User: The target is an archaeal YggU family protein.

Target sequence: MNVKDYIANSKLRIRVTPNSNKTEIKGYDKERKVLLVCVAAPADKNKANLEVIKFFSKLLKKKVEIKTGLKNREKILLIND

Starting minibinder: GEEEEEEFTEEDFMMVMEIVSTYIAGDEEEFRKVVKRHVKRLLKSKEGREQIRSFAEMMESRGFQKNRAKYLLKILEQ

Here is the predicted structure of the unmutated complex.
């Protein structure tokens, strides 16, 4: 799976499962058009959010922010060059 | 209301996100510019300072961009 293929208009839709053993991409839900992501951080809103930023920034080698969904498991990430 | 147990406003978290993501993925000029842009808000945000301090200490202990970590920690000592 190439994560960059799911970036459209500099945005990436994800769904987060917190409290996981490892931070990793589990797959892609084609019907909902969301990338499925396990996050090795508590369900605490900002701990999981920060882990998402760290993970995708490192993976993509790009600046990443959460554009929407700070309090929701479904989020839109903005990928900045 | 204060379900924001961490007292993060959306703007505070956006600041933290930008600093963290440019720490990891930005070049030195970009990182320094982002930090300087946010320094006044960072110093006024107790939760923002705590998050950045925790992040910087972790990065320093892991040996990842240690000079950037030291820079952040020095700013937080103001």

All structures and outcomes here are computed, not measured.

Assume Glu10Ile/Val16Asn is introduced into the binder. Is binding predicted to drop?

Reply: Yes, it's predicted to drop, so the starting design remains the template. Binder Glu10 rests against target Leu70, while binder Val16 only grazes target Leu50. The variant has no reliable bound model, and neither mutation can be blamed alone.

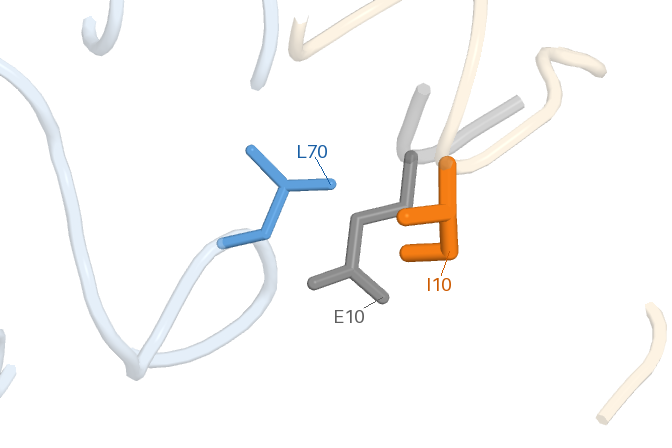
Glu10Ile beside target Leu70, with the old side chain gray, the new one orange and target residues blue. Each close-up shows one of several predicted models, with close polar atoms joined by dashes; the description keeps to bonds found in a majority of the models.

User: Is Phe64Glu expected to enhance or reduce affinity?

Reply: It's expected to reduce it. Phe64 lies in a binder loop with no lasting target contact, and the variant's placement is uncertain, so contacts don't explain the loss.

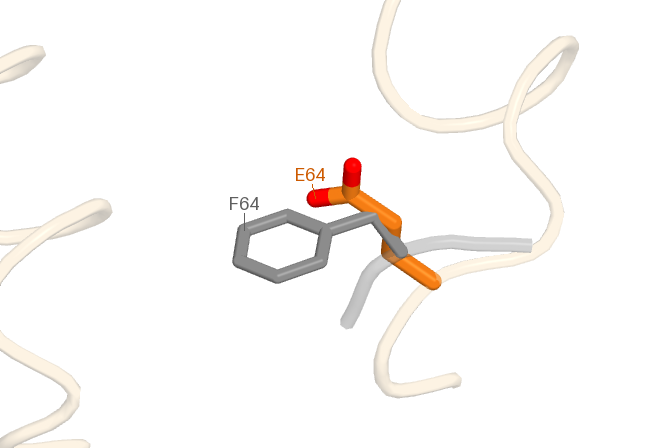
Phe64Glu laid onto the template's pose, with no target residue near enough to draw.

User: Quick check on Glu6Asp/Ala25Phe: gain, loss, or wash?

Reply: A large predicted loss, with no dependable pose. Binder loop residue Glu6 makes no regular contact, but Ala25, on helix 1, sits against target Lys61 and Lys62. A ring may not fit where a methyl does, though this trial doesn't isolate that.

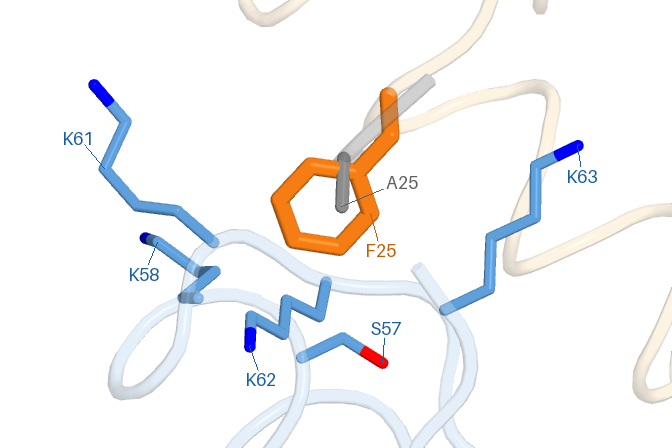
Ala25Phe with target Ser57, Lys58, Lys61, Lys62 and Lys63.

User: Suppose Ile24Val is introduced. Is binding predicted to drop?

Reply: Yes, a drop is predicted. Ile24, on binder helix 1, lies against Lys54, Ser57 and Lys58 of the target helix. Valine is a carbon smaller and may cover the lysines' hydrocarbon stems less well, but its contacts are unresolved.

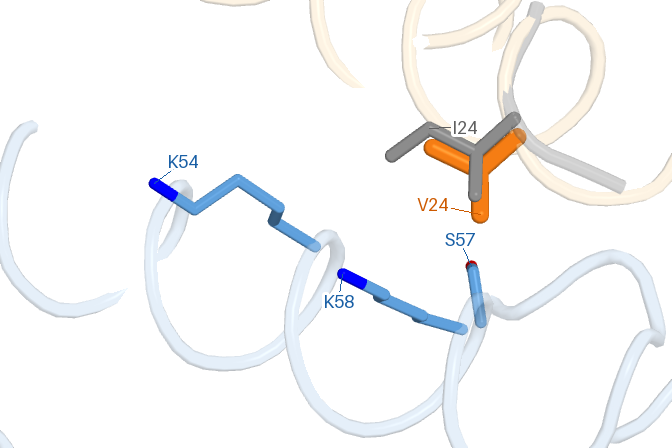
Ile24Val with target Lys54, Ser57 and Lys58.

User: Is Ser21Ala expected to be affinity-enhancing or affinity-reducing?

Reply: Expected to be strongly reducing. Binder Ser21 nestles against Lys63 and Val64 on a target strand, and the variant can't be placed reliably. Alanine removes only the hydroxyl, which suggests that this small polar group matters.

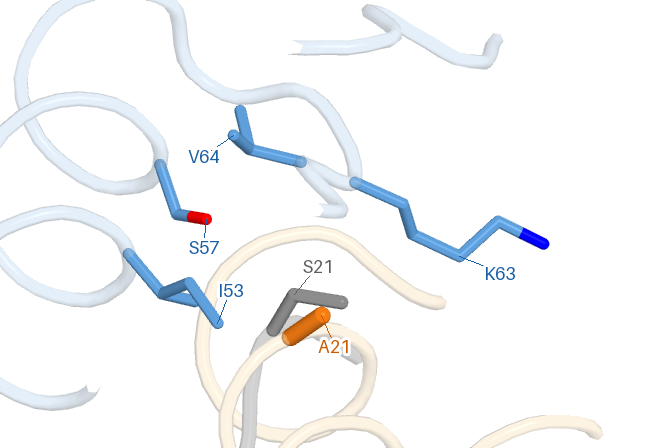
Ser21Ala with target Ile53, Ser57, Lys63 and Val64.

User: And Ala25Tyr: gain, loss, or wash?

Reply: A large predicted loss. Binder Ala25's fit against the target loop at Lys61 and Lys62 gives way to an uncertain pose. This mutation stands alone, supporting the inference that there's little room here.

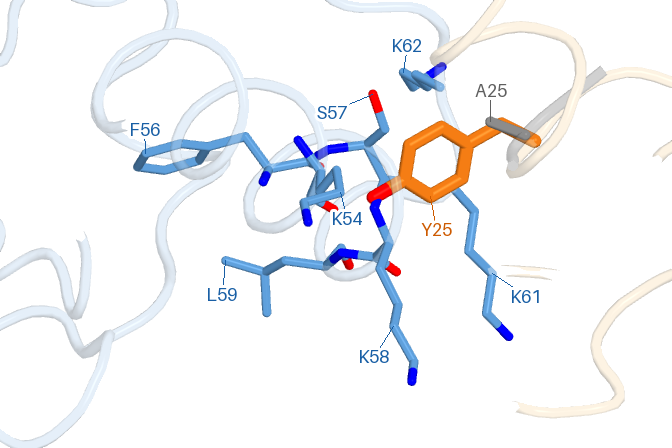
Ala25Tyr laid onto the template's pose, with target residues including Ser57, Lys58, Lys61 and Lys62.

User: With Ser21Tyr/Thr22Ile, is binding predicted to drop?

Reply: Yes, it's predicted to drop sharply. Both original binder residues touch target Lys63, and Ser21 also meets target Val64. No convincing complex emerges. The larger side chains may crowd the strand, though their effects can't be separated.

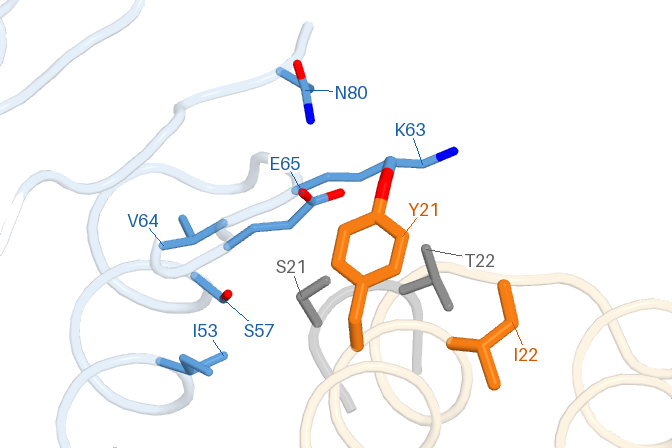
Ser21Tyr/Thr22Ile with target residues including Ser57, Lys63, Val64 and Glu65.

User: Is Met14Arg expected to enhance or reduce affinity?

Reply: It's expected to enhance it greatly, and this becomes the template. Met14, on binder helix 1, has no steady partner, whereas arginine hydrogen-bonds to the backbone of target Ile66 and Lys67. Its long reach and hydrogen-bond donors plausibly suit exposed carbonyls on that strand. Binder Met17 also gains contact with target Leu70, and binder Ser21 trades contact with target Lys63 for a hydrogen bond to target Ser57.

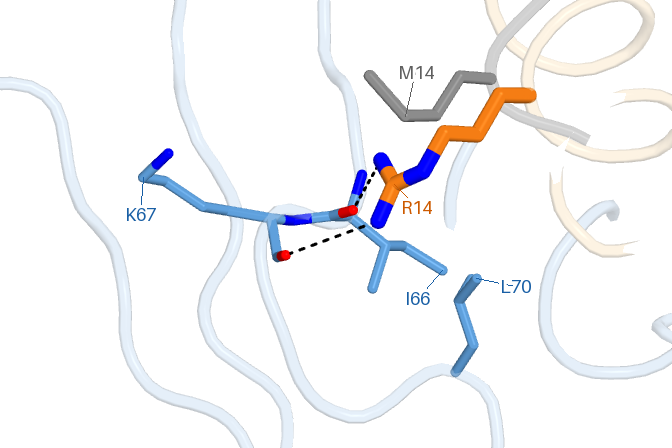
Met14Arg with target Ile66, Lys67 and Leu70.

User: Quick check on Ala25Arg/Arg62Lys: gain, loss, or wash?

Reply: A large predicted loss, leaving the pose undefined. Binder Ala25 now touches target Lys61, Lys62 and Lys63, so arginine could bring both crowding and charge repulsion. Arg62, on binder helix 3, has no stable target contact, but its mutation may contribute.

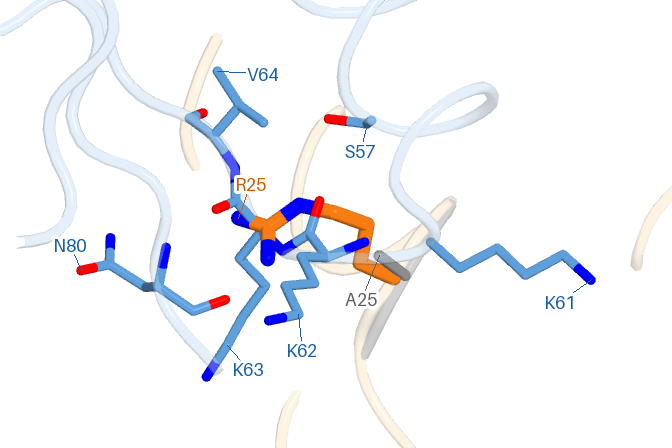
Ala25Arg laid onto the template's pose, with target residues including Ser57, Lys61, Lys62 and Lys63.

User: Assume Glu10Gln/Ala25Leu is introduced. Is binding predicted to drop?

Reply: Yes, a steep drop is predicted. Binder Glu10 meets target Leu70, binder Ala25 meets the target's run of lysines, and neither replacement has trustworthy contacts. Crowding at position 25 again fits, though the lost charge at 10 could matter too.

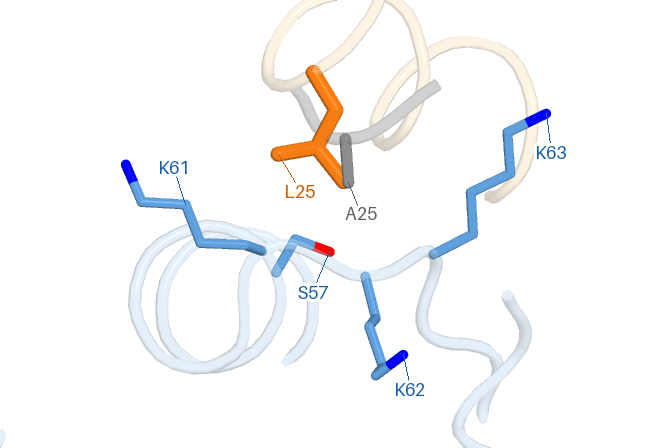
Ala25Leu with target Ser57, Lys61, Lys62 and Lys63.

User: On the Arg14 template, is Phe64Glu expected to enhance or reduce affinity?

Reply: Here it's expected to enhance it, and it joins the template. Where phenylalanine has no steady partner, glutamate just reaches target Lys58, a complementary charge. Binder Val20 gains contact with target Ile53 and binder Met58 with target Lys54, while binder Val16 loosens from target Leu50. The same mutation hurts the starting design, so it may help only once Arg14 secures the pose.

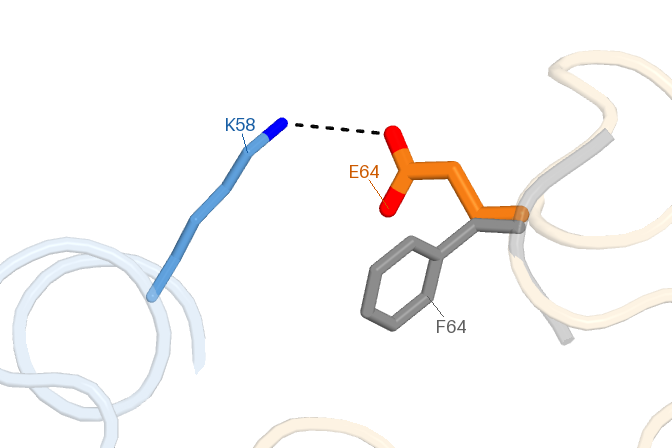
Phe64Glu with target Lys58.

User: Ala25Phe by itself: gain, loss, or wash?

Reply: A large predicted loss. Binder Ala25 tucks against target Lys61 and Lys62, while the variant finds no credible pose. Phenylalanine alone is enough to do the damage, probably through its bulk.

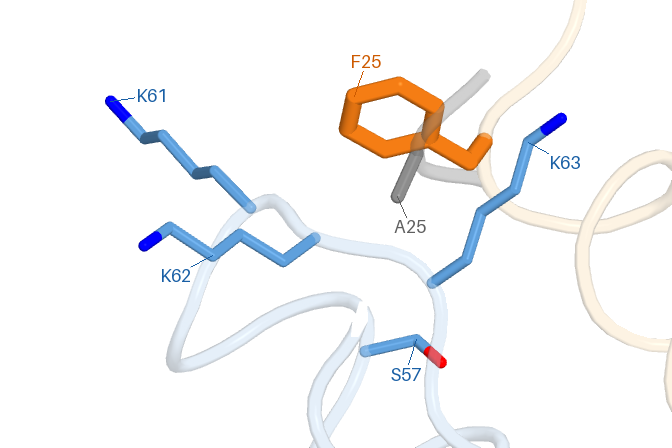
Ala25Phe with target Ser57, Lys61, Lys62 and Lys63.

User: Suppose Phe13Ala/Ile24Thr is introduced. Is binding predicted to drop?

Reply: Yes, it's predicted to drop a long way. Binder Phe13 covers target Asn46, Asn49 and Leu50, whereas alanine merely brushes Asn46. Threonine at binder position 24 keeps target Ser57 and Lys58 but loses Lys54. Both mutations thin the packing along the target helix, a likely cause. New contact between binder Val16 and target Leu50, and a hydrogen bond from binder Gln51 to target Asn46, don't compensate.

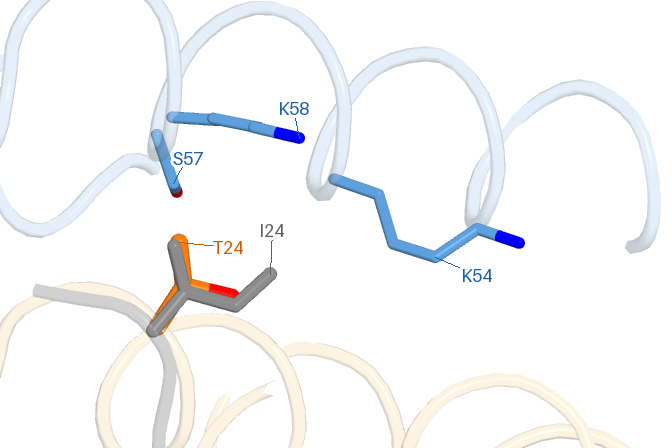
Ile24Thr with target Lys54, Ser57 and Lys58.

User: Is Met17Leu/Met58Gln expected to be affinity-enhancing or affinity-reducing?

Reply: Expected to be enhancing, and both enter the template. Binder Met17 touches target Ile53, Ile66 and Leu70; leucine instead settles on Asn49, Leu50 and Ile53 of the target helix. On binder helix 3, Gln58 replaces simple packing against target Lys54 with a hydrogen bond. Target Lys63 also switches its salt bridge from binder Glu30 to Glu18. Compact hydrophobic packing, a polar partner for lysine, or both could explain the gain.

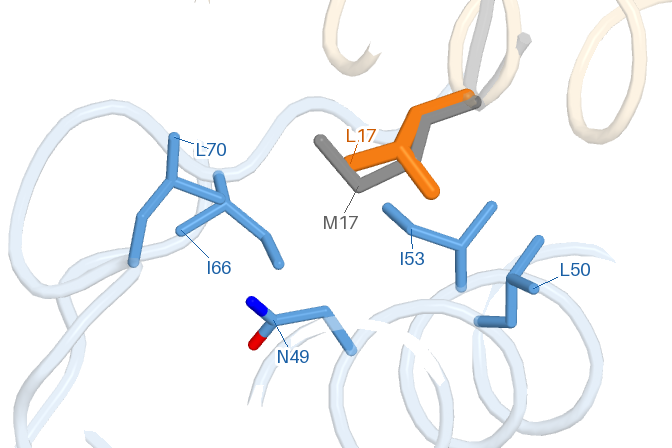
Met17Leu with target Asn49, Leu50, Ile53, Ile66 and Leu70.

User: Quick check on Val16Tyr: gain, loss, or wash?

Reply: A predicted wash, so the template keeps Val16. Tyrosine leans on target Leu50, which valine hardly reaches. Binder Val20 and Ser21 pick up target Leu50 and Lys63 respectively, but binder Phe13 loses target Leu50 and binder Leu17 loses target Asn49. Packing seems to be redistributed without net benefit.

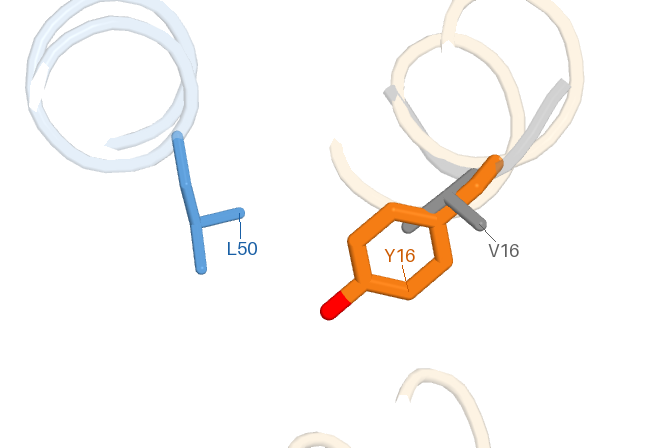
Val16Tyr with target Leu50.

User: Assume Phe13Gln is introduced. Is binding predicted to drop?

Reply: No, it's predicted to stay about level, and the template is unchanged. Binder Phe13 spans target Asn46, Asn49, Leu50 and Leu70. Glutamine gives up the leucines but hydrogen-bonds to both asparagines, perhaps an even trade. Meanwhile, binder Phe8 meets target Asn46, binder Val20 shifts from target Ile53 to Leu50 and Lys54, and binder Glu18 loses its salt bridge.

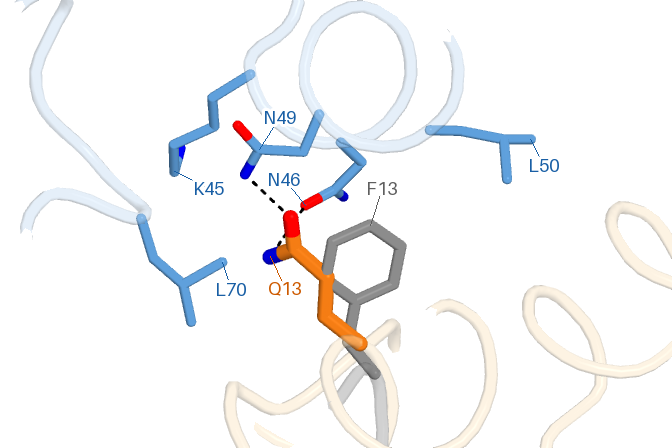
Phe13Gln with target Lys45, Asn46, Asn49, Leu50 and Leu70.

User: Is Ser21Phe/Glu30Gln expected to enhance or reduce affinity?

Reply: It's expected to reduce it severely, with no reliable pose. Binder Ser21 hydrogen-bonds to target Ser57 and the backbone of Val64; phenylalanine lacks the hydroxyl and is probably too large. Glu30, on binder helix 2, only skims target Lys63, but losing its charge may contribute.

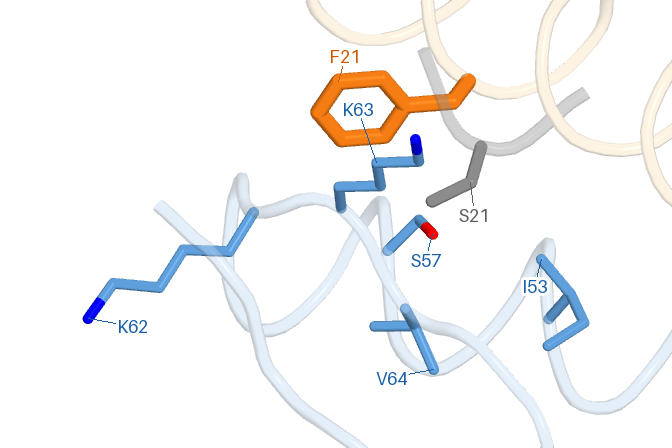
Ser21Phe with target Ile53, Ser57, Lys62, Lys63 and Val64.

User: Quick check on Phe13Asn: gain, loss, or wash?

Reply: A predicted loss. Asparagine loses the ring's packing and hydrogen-bonds only to target Asn46, perhaps being too short to reach Asn49 as glutamine does. Binder Val20 also loses target Ile53, and target Lys63's salt bridge returns from binder Glu18 to Glu30.

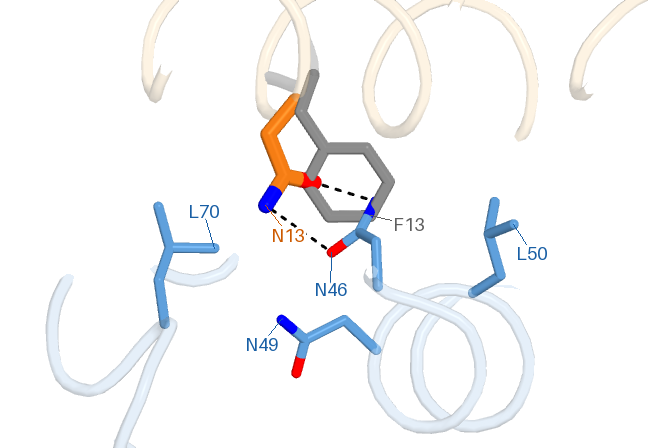
Phe13Asn with target Asn46, Asn49, Leu50 and Leu70.

User: Which design comes out best overall?

Reply: The template carrying Met14Arg/Met17Leu/Met58Gln/Phe64Glu. It's predicted to bind far better than the starting design, and its interface is modelled with confidence.

Final sequence: GEEEEEEFTEEDFRMVLEIVSTYIAGDEEEFRKVVKRHVKRLLKSKEGREQIRSFAEQMESRGEQKNRAKYLLKILEQ

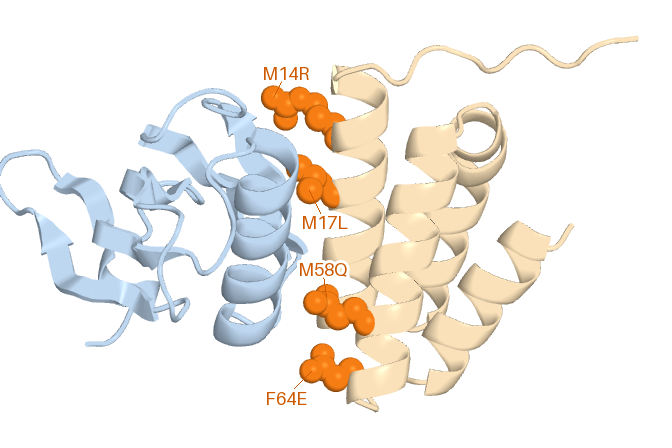
The final complex, with the target pale blue, the binder pale orange and the mutated side chains as orange spheres.

User: What does this target want from a binder?

Reply: The predictions favor an interface carried by binder helix 1. Arginine at 14 reaches the backbone of target Ile66, serine at 21 hydrogen-bonds to target Ser57 and the Val64 backbone, and a small alanine at 25 fits beside the target's lysine loop. Hydrophobic Leu17, Val20 and Ile24 of the binder cover the target helix, while position 13 accepts either phenylalanine for packing or glutamine for hydrogen bonds.

Around this core, the favored design gives target lysines polar or acidic partners: binder Gln58 for Lys54, binder Glu18 for Lys63 and, with Arg14 present, binder Glu64 in a salt bridge with Lys58. The predictions disfavor bulk at binder position 25, replacing Ser21 with alanine or an aromatic residue, shrinking Ile24, and short side chains at 13.